Side-chain swaps in a nanobody against a LytTR-type domain

A tyrosine, with a flat ring for packing and a hydroxyl for hydrogen bonding, sits in a loop of the HTH LytTR-type domain-containing protein from Chitinophaga caeni. This protein was the target for a nanobody that was changed step by step, with each variant compared against the current lead. Every structure here was modelled, and every statement about binding is a prediction drawn from those models, not a measurement.

Target sequence: MSSRISYFYRDGNNVFIRLITGDDYILNQSLDAIETRLDNRYFFRVTRYMIANHDAIIAYHPLKHGKLGLTLRPEYREPVYVSKPTARKFKQWFEV

Starting nanobody: DVQLVESGGGLVQAGGSLGLSCAASGTSSFLDDLGWYRQAPGKQREMVATSVEYIEPKYADSAKGRFTISRDNAKNTVYLQMNSLKPEDTAVYYCNYKNLLIGGGDGDYWGQGTQVTVSS

Here is the predicted structure of the unmutated complex.
């Protein structure tokens, strides 16, 4: 089974690791702490509650008001958006 | 690059205890999975225990309550304490390294294995 991380996400008081398989593990660290330790060539803070692996982002789509919608692998339980202020930085990062 | 050196195997009587260690080098300590697998003659290799920094250890059902995985990050070493050993625990025990950030074959390394034999 592949053990590659797709994204880290916060749900309530817990931070989780989600693998490409869809398996979840509870992580005893905040997203802010994890972000400082990750290689930013491969991981991006796409929203306040999620840091995604470049390989986990299948596509992005422009939305109203300058937001971007993300298609993730595995799919997250709700739509994931990159905010207008972050969208340009995200595109530059994702398209490198 | 990555090297894994197991030690601690041997012959032990049923009901006894044995501690295994695996010294790792060339590894990253962040989100590394250092774990133990075993293979008995004629059987497929199976997970025994996994240890990932910041995540609770995971155990095979056959190991729960009897085996304990622990990790010393300063020595870059993972341990498997095996108690209440049974003849069914007889196998070659392998240390395994995976980096969860990389995944796949590029981050998957194995030690040479150490024989554990439990006599009745």
């Amino acid at each position: 089974m592949s053990s590659r991380i797709s994204y880290f996400y916060r749900d309530g008081n817990n931070v989780f690791i989600r693998l490409i398989t869809g398996d979840d593990y509870i992580l005893n660290q905040s997203l802010d702490a994890i972000e400082t330790r990750l290689d930013n060539r491969y991981f991006f803070r796409v929203t306040r509650y999620m840091i995604a692996n470049h390989d986990a982002i299948i596509a992005y789509h422009p939305l109203k008001h300058g937001k971007l919608g993300l298609t993730l692998r595995p799919e997250y339980r709700e739509p994931v958006y990159v905010s207008k202020p972050t969208a340009r930085k995200f595109k530059q990062w994702f398209e490198v | 690059d990555v090297q894994l050196v197991e030690s601690g195997g041997g012959l032990v009587q049923a009901g006894g205890s044995l501690g295994l260690s695996c010294a790792a080098s060339g590894t990253s300590s962040f989100l590394d999975d250092l774990g133990w697998y075993r293979q008995a003659p004629g059987k497929q290799r199976e997970m025994v225990a996994t240890s990932v920094e910041y995540i609770e250890p995971k155990y095979a059902d056959s190991a729960k309550g009897r085996f304990t995985i622990s990790r010393d990050n300063a020595k870059n070493t993972v341990y498997l304490q095996m108690n209440s050993l049974k003849p069914e625990d007889t196998a070659v025990y392998y240390c395994n390294y995976k980096n969860l950030l990389i995944g796949g074959g590029d981050g998957d390394y194995w030690g040479q294995g150490t024989q554990v034999t439990v006599s009745s």

Residues are numbered sequentially along each chain, not by an antibody scheme. CDR1, CDR2 and CDR3 are the nanobody's binding loops.

Step 1 made p.Leu31Ile in CDR1 and p.Gly103Pro in CDR3. The starting nanobody could not be placed reliably on the target, so neither old residue had known contacts. Predicted binding was reduced, and the swaps were dropped. The variant's placement was also uncertain, leaving no contacts to explain the result.

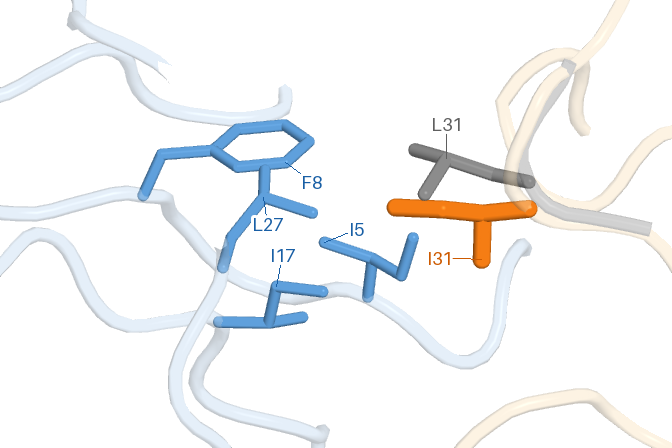
The p.Leu31Ile swap, with the old side chain in gray, the new one in orange, and target Ile5, Phe8, Ile17 and Leu27 in blue. In every panel, a dashed line is a polar contact in that particular model; the text goes by what most predictions agree on, which may be fewer bonds.

Step 2 applied p.Glu56Pro in CDR2, with p.Gly105Ser and p.Asp108Asn in CDR3, to the same unplaced starting design. The variant was expected to be a stronger binder and became the current lead. It had a defined position, with Pro56 against target Tyr25, while Ser105 and Asn108 made no lasting contact. Proline stacks well on aromatic rings, which may have helped, although its effect was not isolated.

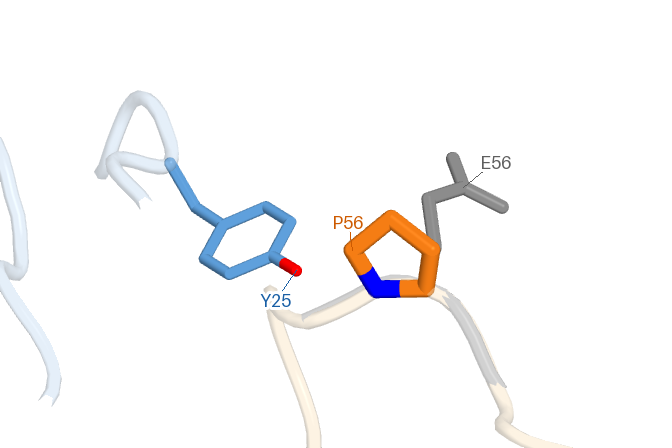
The p.Glu56Pro swap beside target Tyr25, with the old binder laid onto the new pose.

Step 3 combined p.Leu31Ile, p.Lys58Glu in CDR2, p.Gly103Pro and p.Gly104Pro. Leu31 had rested on target Ile5 and Phe8, and Lys58 had no stable partner. Gly103 had grazed target Asp55, and the backbone of Gly104 had hydrogen-bonded to target Arg4. Predicted binding was improved, and all four swaps were kept. Ile31 added target Ile17 to the earlier contacts, Glu58 hydrogen-bonded to target Ser2, and Pro103 and Pro104 lay against target Tyr42 and Arg4, respectively. Extra packing and a stiffer CDR3 perhaps outweighed the loss of a hydrogen bond from binder Tyr54 to target Gln29. Two of these swaps had been rejected in step 1, so a swap's prospects can depend on its company.

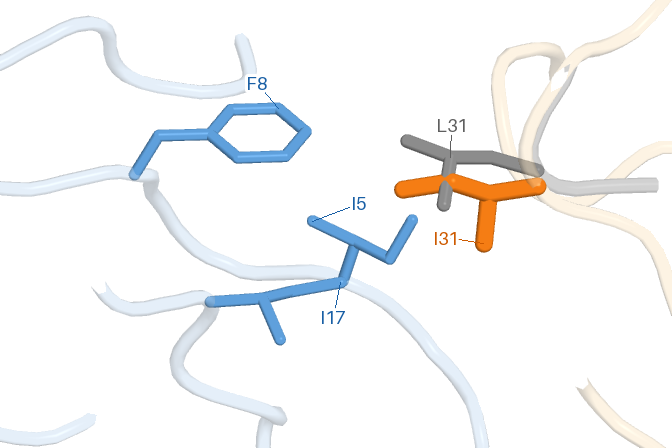
The p.Leu31Ile swap among target Ile5, Phe8 and Ile17.

Step 4 tried p.Glu58Tyr and, in CDR3, p.Ile102Tyr. Glu58 had bonded to target Ser2, and Ile102 had leaned on target Tyr42. The pair was expected to reduce affinity greatly and was discarded. No dependable arrangement emerged, so a lost bond and crowding by the rings were only possible explanations.

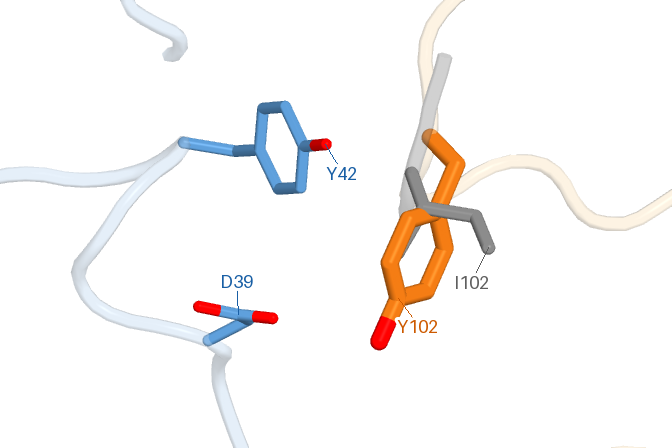
The p.Ile102Tyr swap near target Asp39 and Tyr42.

Step 5 introduced p.Val52Ser in CDR2 and p.Asp106Glu in CDR3, where the old residues had only brushed target Ser3 and Tyr42, respectively. The predicted effect was positive, and both were carried forward. Ser52 made no steady contact, but Glu106 hydrogen-bonded to target Tyr42, and binder Tyr54 gained packing on target Ile17. Glutamate's extra methylene plausibly brought its carboxylate within easier reach of the tyrosine.

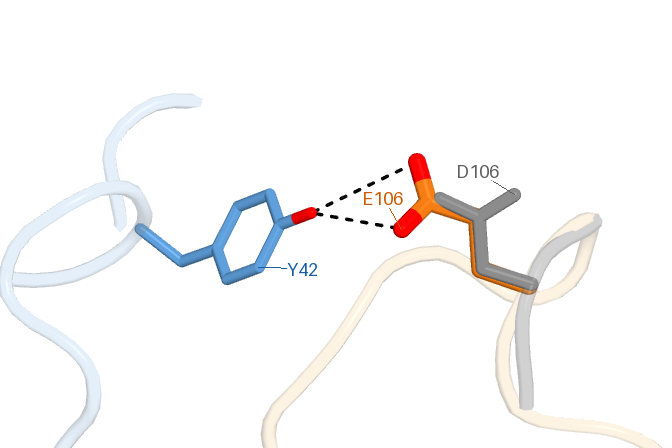
The p.Asp106Glu swap beside target Tyr42.

Step 6 made p.Tyr54Met, p.Ile55Glu and p.Pro56Trp in CDR2, along with p.Ile102Tyr. Tyr54 had covered target Ile17 and Leu27, and Ile55 target Leu19 and Tyr25, while Pro56 and Ile102 had met target Tyr25 and Tyr42, respectively. This variant was predicted to bind far more weakly and was set aside. It could not be positioned reliably. Putting a charge against a greasy surface was one possible cause among several.

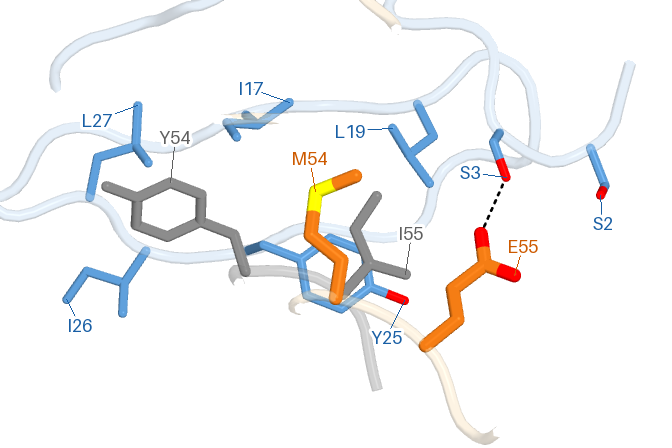
The p.Tyr54Met and p.Ile55Glu swaps, with target residues including Ile17, Leu19, Tyr25 and Leu27.

Step 7 brought together p.Pro56Asp, p.Leu101Phe, p.Ile102Arg and p.Pro104Thr. Leu101 in CDR3 had nestled against target Phe8, Leu38 and Phe43, while Pro56, Ile102 and Pro104 had touched target Tyr25, Tyr42 and Arg4, respectively. Predicted binding was sharply reduced, and the current lead stayed. Asp56 and Phe101 retained the old partners, but Arg102 sat close to target Arg41, and Thr104 merely skimmed target Ser2. Repulsion between the arginines may have contributed, as may lost packing by binder Phe30 on target Leu38 and binder Tyr54 on target Ile17. Gains elsewhere, including a salt bridge from binder Asp33 to target Arg4, did not compensate.

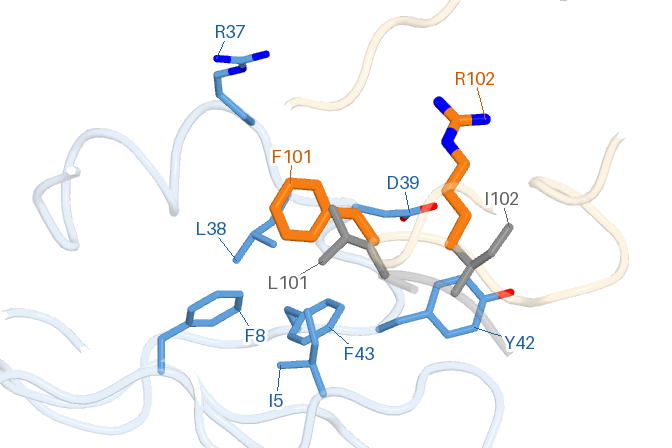
The p.Leu101Phe and p.Ile102Arg swaps, with target residues including Phe8, Leu38, Tyr42 and Phe43.

Step 8 tested p.Ile31Trp, p.Ile102Met, p.Pro104Tyr and p.Glu106Ile. Ile31 had fitted among target Ile5, Phe8 and Ile17, Pro104 had met target Arg4, and Ile102 and Glu106 had shared target Tyr42. The result was expected to be a much weaker binder and was not kept. The modelled complex was too uncertain to read, but tryptophan may have been too bulky, and isoleucine could not supply glutamate's hydrogen bond.

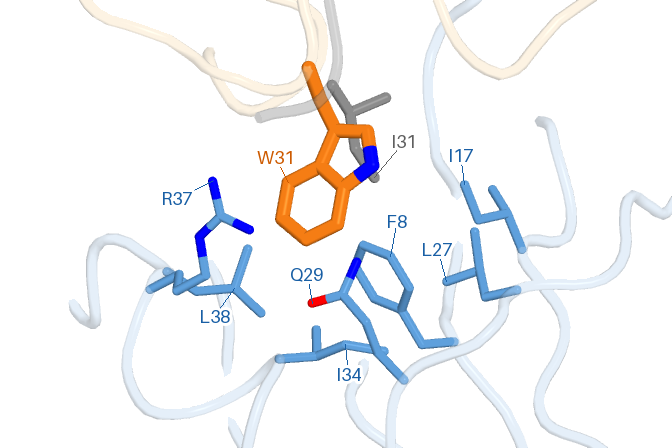
The p.Ile31Trp swap, with target residues including Phe8, Ile17, Leu27 and Ile34.

Step 9 made p.Ile55Tyr, with p.Leu100Val and p.Pro104Asp in CDR3. Ile55 had contacted target Leu19 and Tyr25, Leu100 target Ser3 and Ile5, and Pro104 target Arg4. The predicted effect was negative, so the current lead stood. Tyr55 kept the same partners, Val100 reached only target Ile5, and Asp104 left target Arg4 for a faint contact with Ser2. Thinner CDR3 packing was a plausible cause.

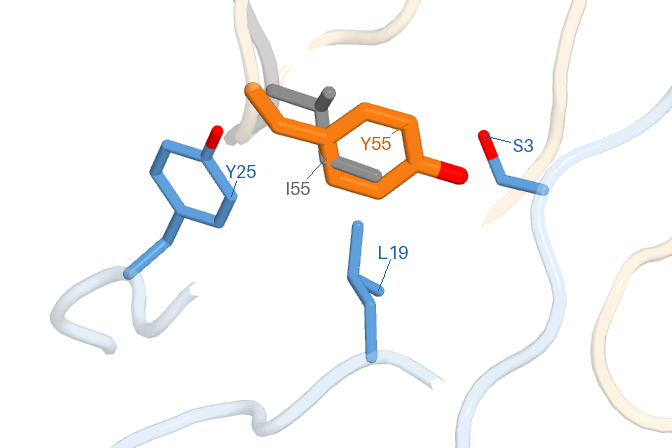
The p.Ile55Tyr swap near target Ser3, Leu19 and Tyr25.

Step 10 paired p.Asp33Glu in CDR1 with p.Ile55Phe. Asp33 had lacked a steady partner, and Ile55 had lain on target Leu19 and Tyr25. The swaps were expected to enhance affinity and joined the current lead. Phe55 held those contacts and extended to target Ser3 and Ile17, while Glu33 just reached target Ser3. The broad nonpolar ring probably covered the target's strands more fully, though the two swaps were not tested apart.

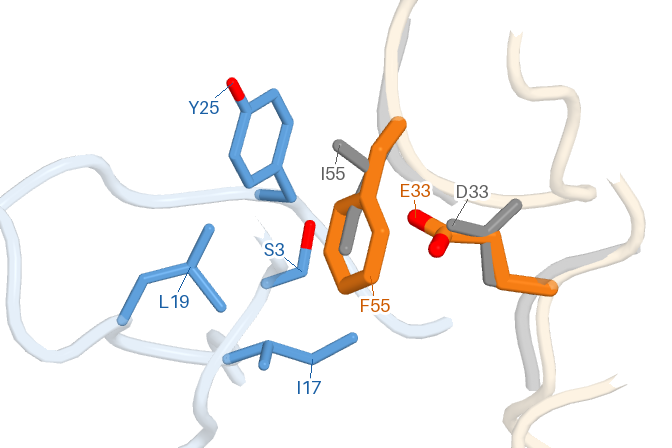
The p.Ile55Phe and p.Asp33Glu swaps with target Ser3, Ile17, Leu19 and Tyr25.

Step 11 introduced p.Leu100Asp and p.Glu106Asn. Leu100 had pressed on target Ser3, and Glu106 had bonded to target Tyr42. Predicted binding was greatly reduced, and neither was retained. Asp100 hydrogen-bonded to target Ser2, but Asn106 lost its hold and the nanobody shifted. Binder Ile31 traded target Ile5 and Ile17 for Met1 and Leu27. The new polar contacts apparently could not repay the disruption.

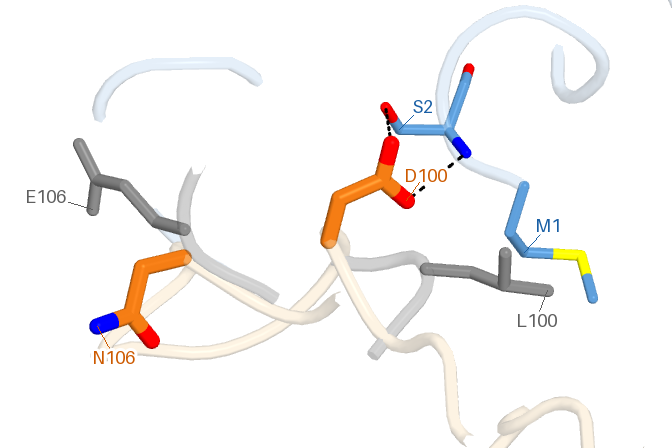
The p.Leu100Asp and p.Glu106Asn swaps with target Met1 and Ser2, the old binder laid onto the new pose.

Step 12 made p.Leu34Met in CDR1 and p.Pro57Thr in CDR2, at positions with no persistent target contact. The variant was predicted to bind more tightly and became the current lead. Neither new side chain engaged the target, so the benefit was presumably indirect, perhaps through loop shape. Binder Glu33 now packed against target Met1 and hydrogen-bonded to its backbone, and binder Phe55 exchanged target Ser3 for Met1.

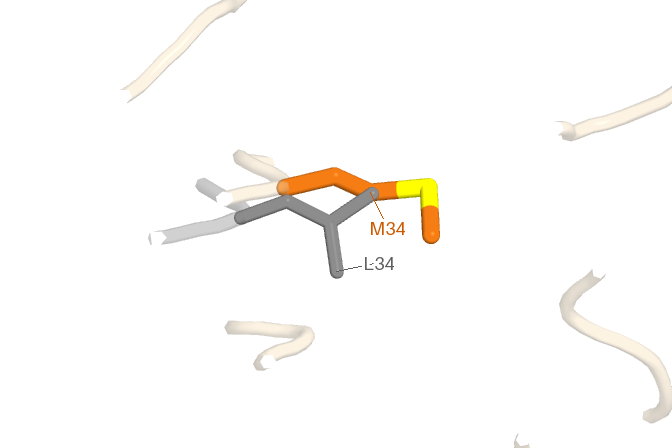
The p.Leu34Met swap, with no target residue close enough to be drawn.

Step 13 combined p.Glu33Met, p.Thr50Tyr in CDR2 and p.Leu101Asp. Glu33 had held target Met1, which Thr50 had lightly touched, and Leu101 had rested on target Leu38 and Phe43. The predicted effect was strongly negative, and the swaps were dropped. The nanobody no longer had a trustworthy placement. Burying aspartate among hydrophobic residues would be costly, which offered one likely reason.

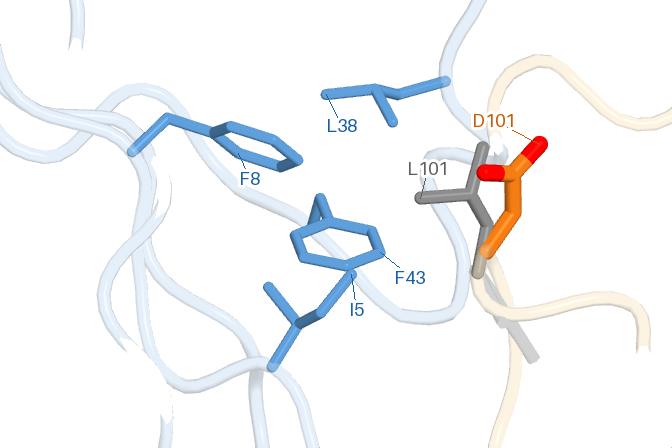
The p.Leu101Asp swap with target Ile5, Phe8, Leu38 and Phe43, the variant laid onto the earlier design's pose.

Step 14 tried p.Ile31Phe, p.Phe55Leu and p.Leu101Asn. Ile31 had touched target Ile5, Phe8 and Ile17; Phe55 target Met1, Ile17, Leu19 and Tyr25; and Leu101 target Leu38 and Phe43. Expected to be a far weaker binder, the variant was rejected. The nanobody moved, and although Phe31 kept the old partners, Leu55 lost target Met1 and Ile17, and Asn101 made only glancing contacts. Reduced hydrophobic coverage probably mattered.

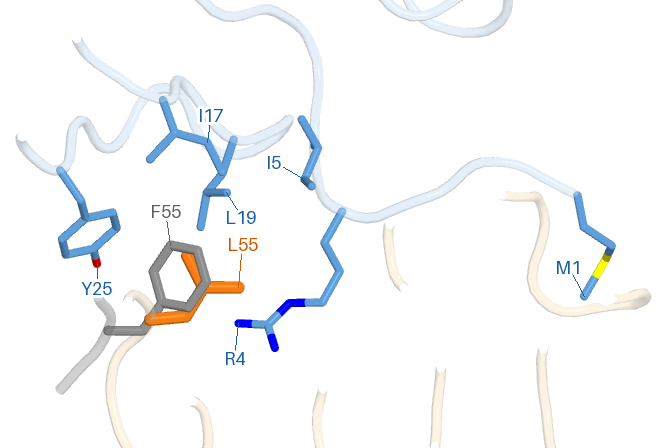
The p.Phe55Leu swap, with target residues including Met1, Ile17, Leu19 and Tyr25.

Step 15 made p.Ile102Phe and p.Glu106Asp, where both old residues had engaged target Tyr42. The pair was expected to reduce affinity and was left out. Phe102 lay against target Asp39 and Tyr42, and Asp106 still hydrogen-bonded to that tyrosine, so the local contacts did not explain the outcome. The cost may have arisen in CDR1, where Phe30 lost target Ile34 and Glu33 lost target Met1.

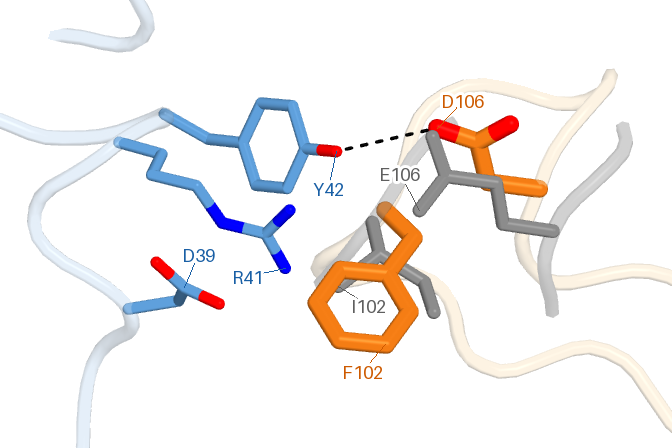
The p.Ile102Phe and p.Glu106Asp swaps near target Asp39, Arg41 and Tyr42.

Step 16 tested p.Tyr54Asn and p.Pro104Arg. Tyr54 had spanned target Ile17 and Leu27, and Pro104 had leaned on target Arg4. The variant was predicted to bind much more weakly, leaving the current lead in place. Arg104 formed a salt bridge with target Asp55, but Asn54 kept only target Ile17, binder Phe30 lost target Leu38, and binder Glu33 lost target Met1. As in step 7, a new ion pair seemed worth less than what was given up.

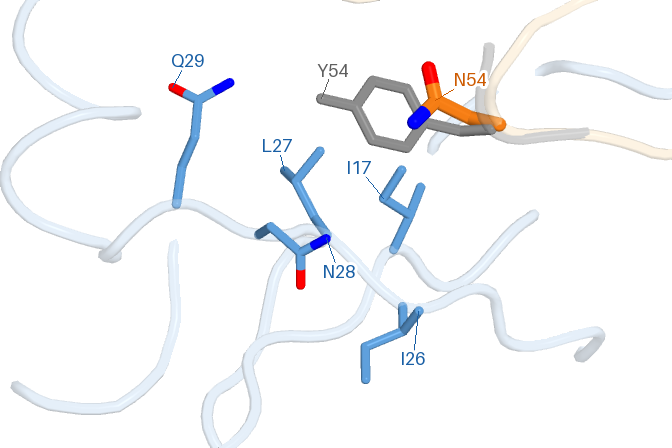
The p.Tyr54Asn swap with target Ile17, Ile26, Leu27, Asn28 and Gln29.

Step 17 introduced p.Phe30Leu, p.Tyr54Trp, p.Leu100Arg and p.Pro104Ala. Phe30 had lain on target Ile34, Arg37 and Leu38, Tyr54 on target Ile17 and Leu27, Leu100 on target Met1, and Pro104 on target Arg4. Predicted binding was much reduced, and the swaps were discarded. Trp54 preserved the old contacts and Arg100 bonded to the backbone of target Ser3, but Leu30 missed target Leu38 and Ala104 had no stable partner. Binder Glu33 and Phe55 also lost target Met1, so several losses may have added up.

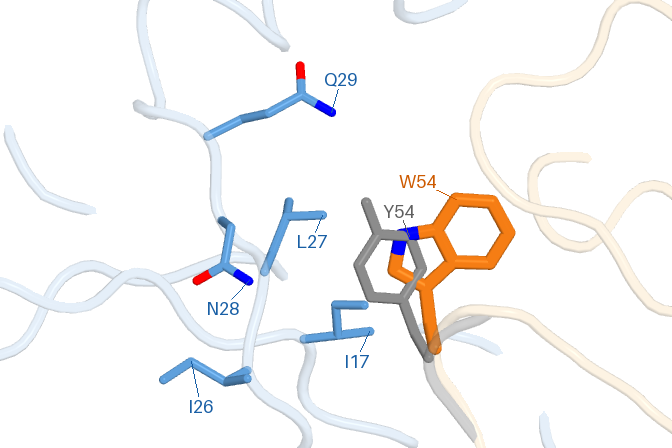
The p.Tyr54Trp swap with target Ile17, Ile26, Leu27, Asn28 and Gln29.

The best design overall came from step 12 and carried the swaps of steps 2, 3, 5, 10 and 12. It had a confidently modelled interface and was predicted to bind far more tightly than the starting nanobody.

Final nanobody: DVQLVESGGGLVQAGGSLGLSCAASGTSSFIDEMGWYRQAPGKQREMVATSSEYFPTEYADSAKGRFTISRDNAKNTVYLQMNSLKPEDTAVYYCNYKNLLIPPSEGNYWGQGTQVTVSS

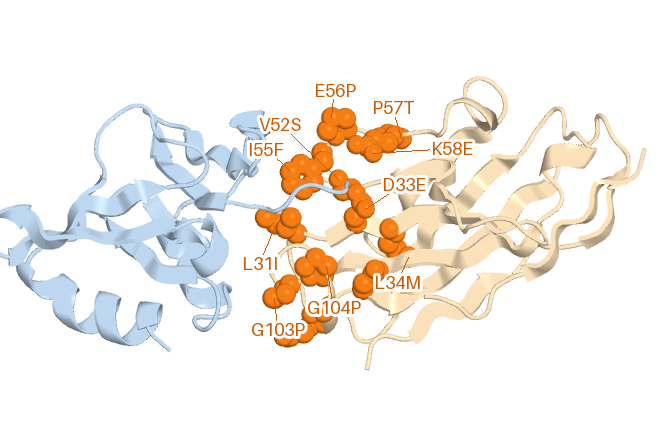
The whole final complex, with the target in pale blue, the binder in pale orange, and side chains that differ from the start as orange spheres.

The predictions favored a largely hydrophobic interface shared among the binder's loops. In CDR1, aromatic Phe30 covered target Ile34, Arg37 and Leu38, and branched Ile31 fitted among target Ile5, Phe8 and Ile17. In CDR2, the rings of Tyr54, Phe55 and Pro56 suited the surface formed by target Ile17, Leu19, Tyr25 and Leu27. In CDR3, aliphatic Leu100, Leu101 and Ile102 met target Met1, Leu38, Phe43 and Tyr42, followed by prolines at 103 and 104 against target Tyr42 and Arg4. Glutamates at binder positions 33 and 106 supplied hydrogen bonds to the target's Met1 backbone and Tyr42.

Because swaps always came in groups, the preference at any single position remained an inference. Within that limit, the predictions favored avoiding charged or small polar side chains at binder positions 54, 55, 100 and 101, bulky rings at 31 and 102, positive charge beside target Arg41, and new hydrogen bonds or salt bridges gained at the expense of hydrophobic packing.